Editing a minibinder against an HTH cro/C1-type domain

The binder covers a helix of the target, an HTH cro/C1-type domain-containing protein, together with the loops on either side. This surface mixes serines and threonines with basic and hydrophobic side chains. All structures and binding effects here are computed by a model, with nothing measured.

Target: MELKQAFGAALKQLRSERKLSQEDFSDVSSRTYLSTLERGLKSPTIEKVDELASVLDVHPLTLLVGCYLLQDNPISLDELVSRIRTELPSEMK

Starting binder, 87 residues: SNLSAAEYRRILMELGERIADGVETGGLSERELFDLLPDFEDVAAEAQSVESPFIQRFLQEIFGDDEDNDEIFLRKLARVVRKFAGQ

The predicted pose of the binder on its target:
Amino acid sequence: MELKQAFGAALKQLRSERKLSQEDFSDVSSRTYLSTLERGLKSPTIEKVDELASVLDVHPLTLLVGCYLLQDNPISLDELVSRIRTELPSEMK
Amino acid sequence: SNLSAAEYRRILMELGERIADGVETGGLSERELFDLLPDFEDVAAEAQSVESPFIQRFLQEIFGDDEDNDEIFLRKLARVVRKFAGQ
Repeated sequence: MELKQAFGAALKQLRSERKLSQEDFSDVSSRTYLSTLERGLKSPTIEKVDELASVLDVHPLTLLVGCYLLQDNPISLDELVSRIRTELPSEMK
Repeated sequence: SNLSAAEYRRILMELGERIADGVETGGLSERELFDLLPDFEDVAAEAQSVESPFIQRFLQEIFGDDEDNDEIFLRKLARVVRKFAGQ
């Protein structure tokens, strides 16, 4: 699954699990923009990821992690967290 | 995919021209255009993996920006459809 498609799938899955419709995002996204995101046709900006995550009531990293866990060669959540802890510079931790 | 590049091109242009006609003539309401758009987007999502310079450039021109306004998006879609229909 390509990265844009994985993001769209993660967005749709989180929205569905929270029983939200696309119209619940109307304050932060147009109908066509949200539809194109969920179909994997567009890449969102960092700011858009923040706005979408706020409607979902999750941290924006939850949405992005979901995207990478759905990619073609999935890594486990624990492996991903361990890698991030290793890769972040000491001064950022 | 289940379709050839030529078949995807034909379907994309057929659906796109229907939307462009509605946008340009005002003959379709905004609701009617939004009912047609999902069919176009579903085909476009499938066609993203097709090795066709025509399809890849067509989709890039429609979806390759961060536009987040329905009316501006639909007018761009119509313009791009007409541009590519002349090729």

Every edit is in the binder, and each trial is compared with the parent sequence, meaning the best design so far.

Trial 1 makes P38N in helix 2, where the proline grazes target R39. Predicted affinity rises, and the edit is kept. The asparagine is just as peripheral, so the contacts offer no explanation.

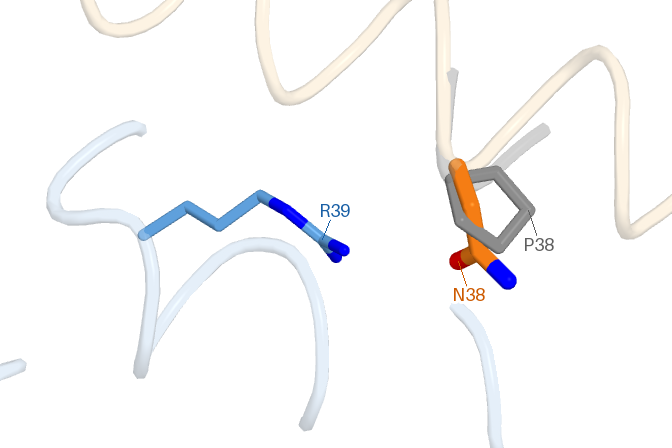
P38N beside target R39, with the old side chain gray, the new one orange and target residues blue. These views use one predicted model apiece and draw its polar contacts as dashes; the text follows the consensus of the predictions, so the two can differ.

Trial 2 combines I72V/F84H at helix 4 positions with no lasting hold on the target. Predicted binding is about the same, and the parent sequence stays. Neither replacement engages the target, which may explain the tolerance.

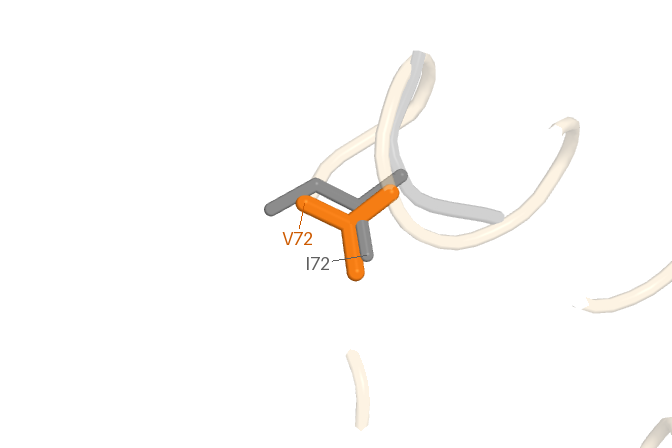
I72V, with no target residue near enough to draw.

Trial 3 tests A44W/D70Q. In helix 2, A44 rests on target L41, while D70 in helix 4 hydrogen-bonds to target S30, T32 and nearby backbone. The variant ranks far worse, and the model cannot place it reliably. Tryptophan may be too bulky, or glutamine may fit the aspartate's hydrogen-bonding site poorly.

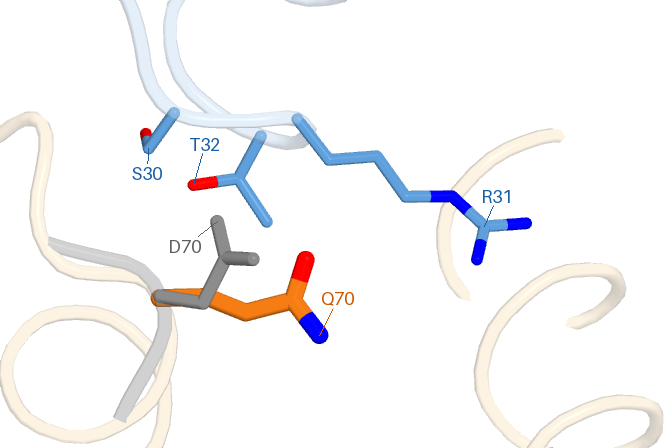
D70Q laid onto the earlier pose, with target S30, R31 and T32.

Trial 4 is E41F/D66E. E41 in helix 2 hydrogen-bonds to target S35, forms a salt bridge with R39 and touches T36 and L41. D66, in the loop after helix 3, meets target T45. The pair is predicted to improve binding and is carried forward. F41 lies across target T32, S35, T36, R39 and L41, while E66 stays at T45. Covering the nonpolar parts of these side chains plausibly outweighs the lost polar bonds, though neither edit is tested alone.

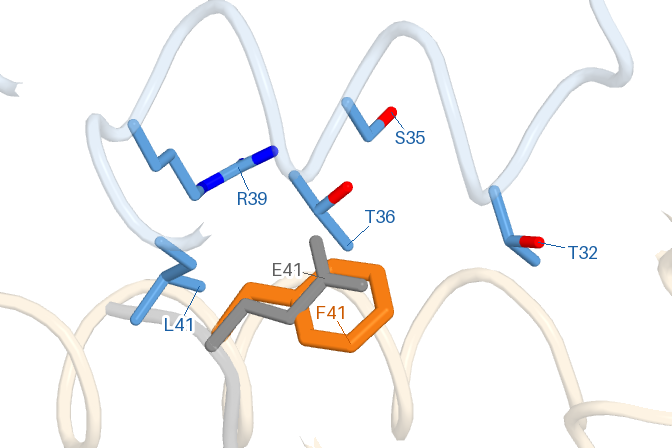
E41F with target T32, S35, T36, R39 and L41.

Trial 5 applies N38P to an asparagine that skims target S35 and R39. Predicted affinity is essentially unchanged, so N38 stays. The restored proline again brushes R39, and the earlier advantage of asparagine looks uncertain or dependent on context.

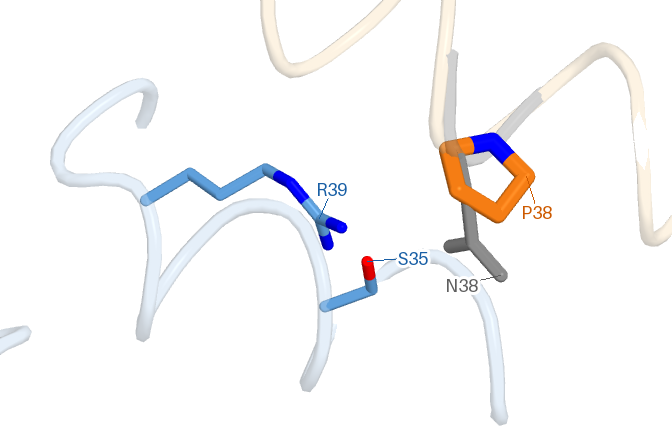
N38P with target S35 and R39.

Trial 6 pairs E30W/F73N. E30 in helix 2 just reaches target R31, and F73 in helix 4 leans on target T32. Predicted affinity falls sharply. W30 only skims T32, N73 disengages, and the binder shifts, losing the bond from D70 to target S30. The F73 ring may help hold the pose, but the tryptophan could also be responsible.

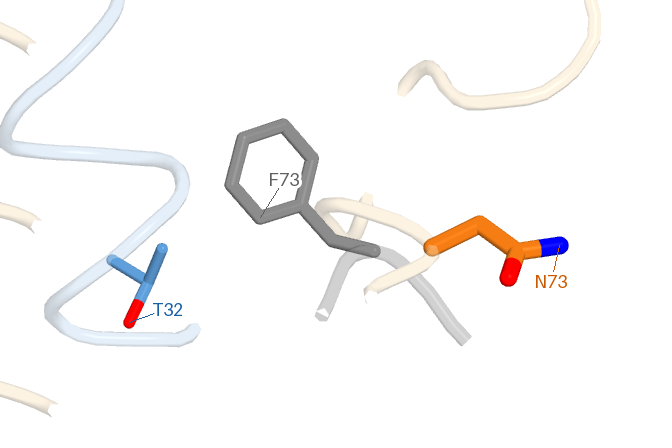
F73N with target T32.

Trial 7 makes F63L in helix 3, where the ring contacts target T36, L41 and K42. It ranks about level and is not adopted. Leucine loses T36 but retains L41 and bonds to K42 through its backbone, so a smaller hydrophobe seems sufficient.

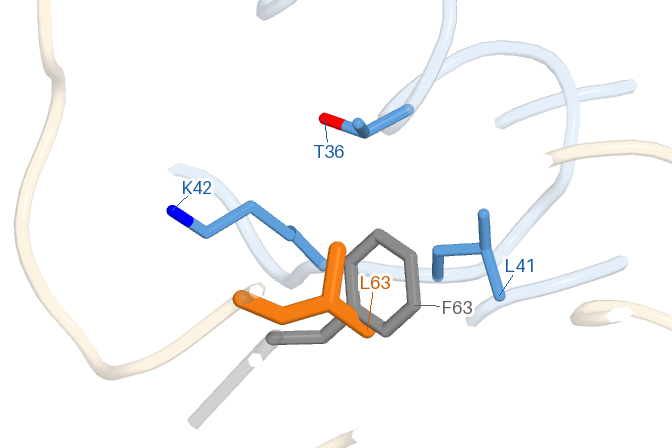
F63L with target T36, L41 and K42.

Trial 8 introduces Q48N/D68A. Q48 in helix 2 hydrogen-bonds to the target's G40 backbone and touches L41. In the loop, D68 touches target S29 and Y33, hydrogen-bonds to S30 and forms a salt bridge with K48. The pair is expected to hurt. The shorter N48 hardly reaches G40, and A68 keeps only a backbone bond to S30. Either loss could account for the result.

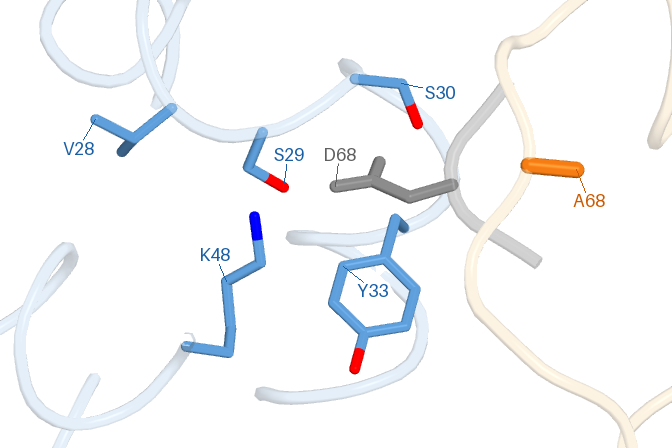
D68A with target V28, S29, S30, Y33 and K48.

Trial 9 is I62E, at a helix 3 residue in marginal contact with target K42. It ranks worse. The glutamate finds no partner, and binder F41 loses target T32, S35 and T36, despite new contacts elsewhere. The isoleucine may support the binder's own helix packing.

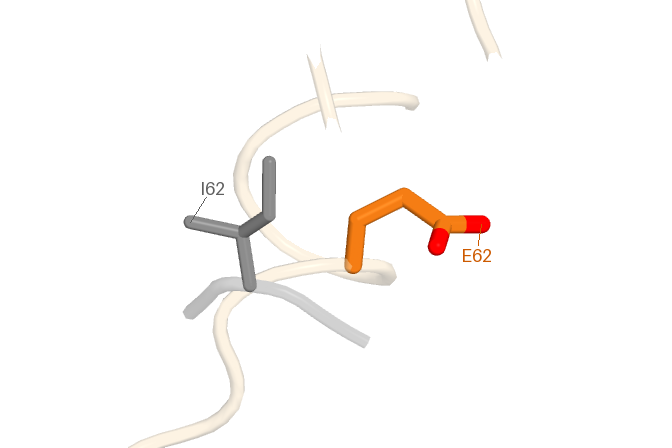
I62E, with no target residue within drawing range.

Trial 10 tests E17L/K76Q. E17 in helix 1 is off the interface, and K76 in helix 4 sits near the likewise positive target K42. Predicted affinity rises, giving a new parent sequence. Neither new residue holds the target, but the like-charge pairing disappears and binder E30 gains a salt bridge with target R31. Relief of repulsion is a reasonable inference, although L17 may contribute indirectly.

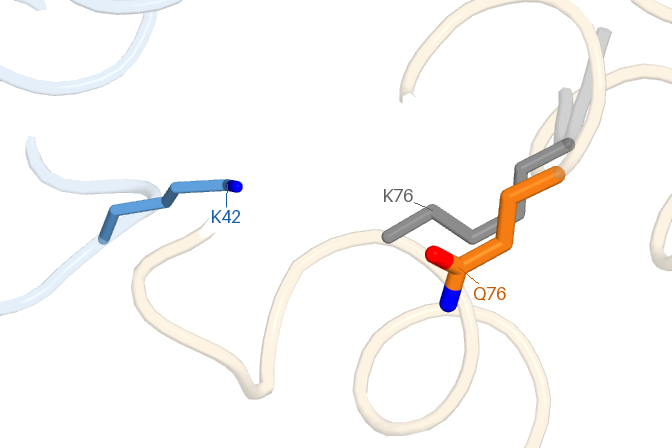
K76Q with target K42.

Trial 11 combines N38D/E66F, replacing light contacts with target S35 and R39 and the loop's contact with target T45. This is predicted to impair binding. D38 gains a salt bridge with R39 and F66 moves onto target K42, but binder F63 and the D65 backbone lose K42, and E30 loses R31. The new contacts apparently fail to repay those losses.

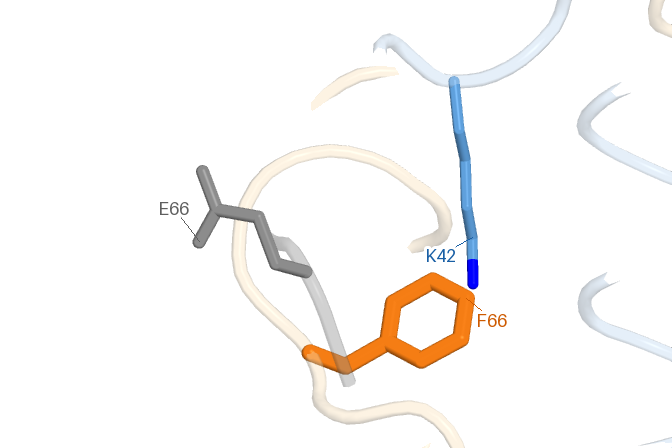
E66F with target K42, the old binder laid onto the new pose.

Trial 12 makes D68Q/F73E. D68 holds its site around target S30 and K48, and F73 now touches target T32 and K42. The variant ranks far worse. Both replacements lose their grip and the binder moves, perhaps because a polar anchor and a hydrophobic support go together.

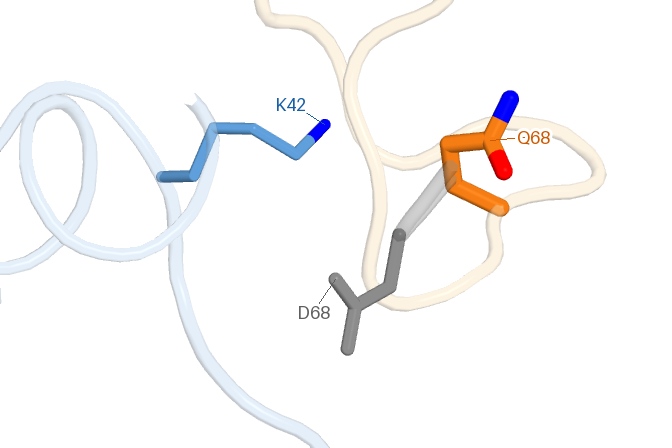
D68Q with target K42, the old binder laid onto the new pose.

Trial 13 applies D68L alone to the aspartate bonded to target S30 and K48. Predicted affinity falls. Leucine retains just a backbone bond to S30, while binder E67 takes over target Y33 and K48. This isolates position 68 and suggests that a neighboring acid cannot fully replace its carboxylate.

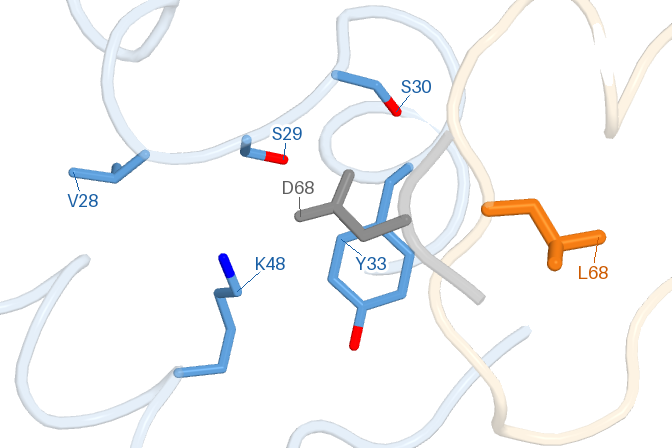
D68L with target V28, S29, S30, Y33 and K48.

Trial 14 is A44V/F63M, at residues that both touch target L41, with F63 also meeting T36 and K42. It is expected to hurt badly. The replacements keep those contacts, yet the bonds from binder Q48 to target G40 and binder E67 to target K42 vanish. Since leucine is tolerated at 63, crowding by the branched valine is a suspect, but methionine is not cleared.

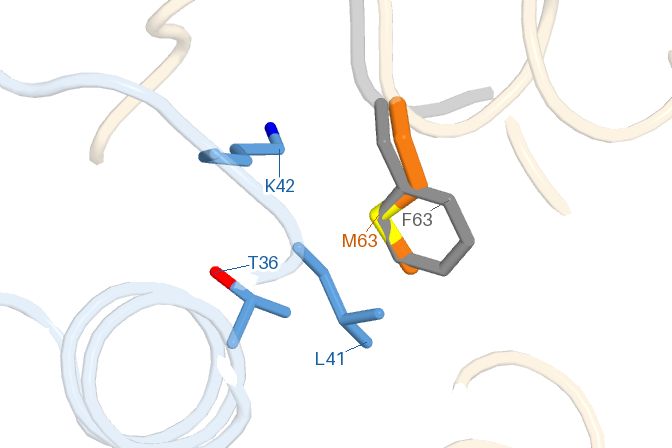
F63M with target T36, L41 and K42.

Trial 15 tests F34E/F41R in helix 2. F34 lies against target R31 and T32, and F41 spans the target helix through to L41. Predicted affinity falls steeply, with no dependable docking arrangement. Both rings give way to charges, and arginine may also repel target R39.

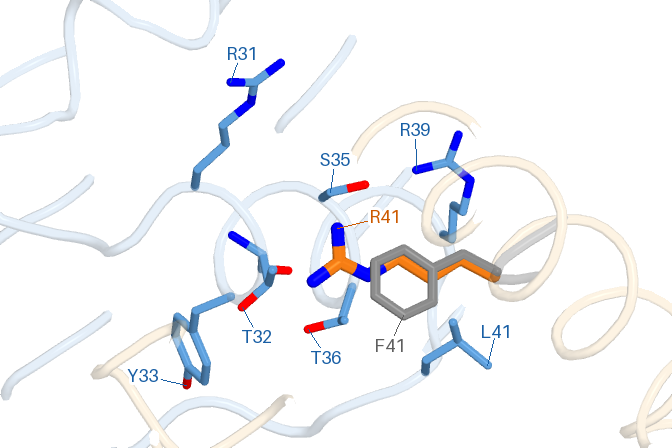
F41R laid onto the earlier pose, with target R31, T32, Y33, S35, T36, R39 and L41.

Trial 16 pairs F41L/E67D, changing that same broad ring contact and a loop residue whose backbone bonds to target K42. It ranks worse. D67 preserves the backbone bond, but the leucine misses target T32 and S35, and binder D65 loses its salt bridge to K42. Reduced coverage is a likely cause, though the loop edit may share it.

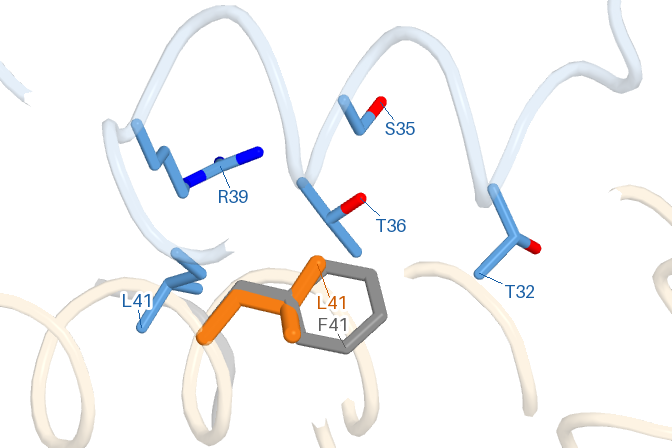
F41L with target T32, S35, T36, R39 and L41.

Trial 17 makes E67D/D68S, at the loop residues bonded to target K42 and to target S30 and K48, respectively. The pair is predicted to impair binding severely. S68 keeps only a backbone bond to S30, D67 turns to target Y33 and K48, and binder D65 and E66 lose their K42 salt bridge and T45 contact. Again, moving the acid along the loop seems a poor substitute.

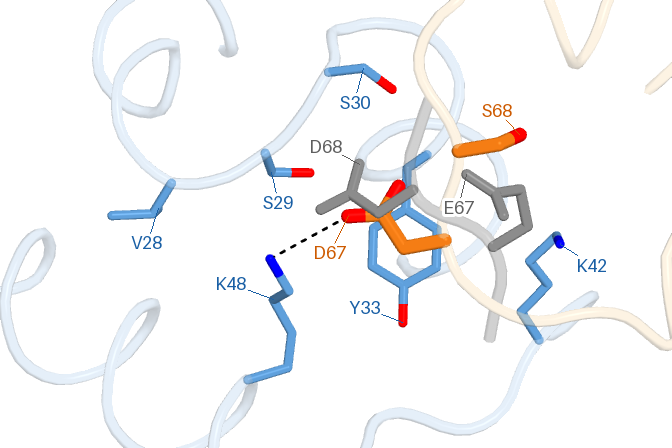
E67D/D68S with target V28, S29, S30, Y33, K42 and K48.

The best design comes from trial 10. It carries E17L/P38N/E41F/D66E/K76Q and ranks far better than the start, with a confidently predicted interface.

Final binder: SNLSAAEYRRILMELGLRIADGVETGGLSERELFDLLNDFFDVAAEAQSVESPFIQRFLQEIFGDEEDNDEIFLRQLARVVRKFAGQ

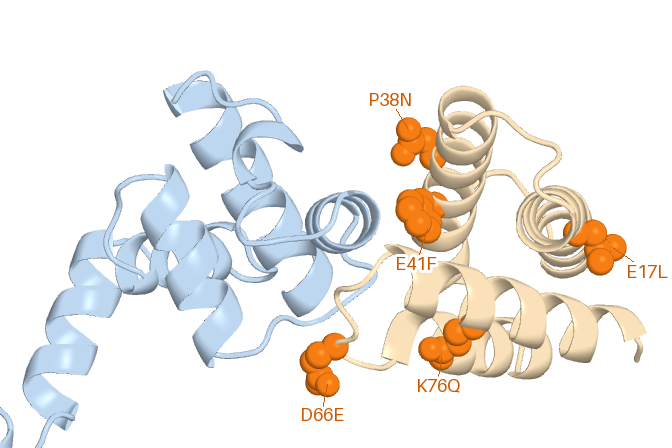
The final complex, target pale blue and binder pale orange, with side chains that differ from the start as orange spheres.

For this target, the predictions favor hydrophobic cover over the helix and L41, bordered by acids. On the binder, that means a broad ring at 41, phenylalanine or leucine at 63, and probably the rings at 34 and 73 beside target T32. Alanine at 44 and the reach of glutamine at 48 also look useful, although much of this evidence comes from paired edits.

The clearest polar preference is binder D68, facing target S30 and K48. Binder D70 adds hydrogen bonds at target S30 and T32, while binder E30, D42 and D65 pair with target R31, R39 and K42, respectively. The predictions argue against removing the carboxylate at 68, putting charges in place of I62 or the interface rings and, more tentatively, enlarging position 44 or leaving a positive charge near target K42.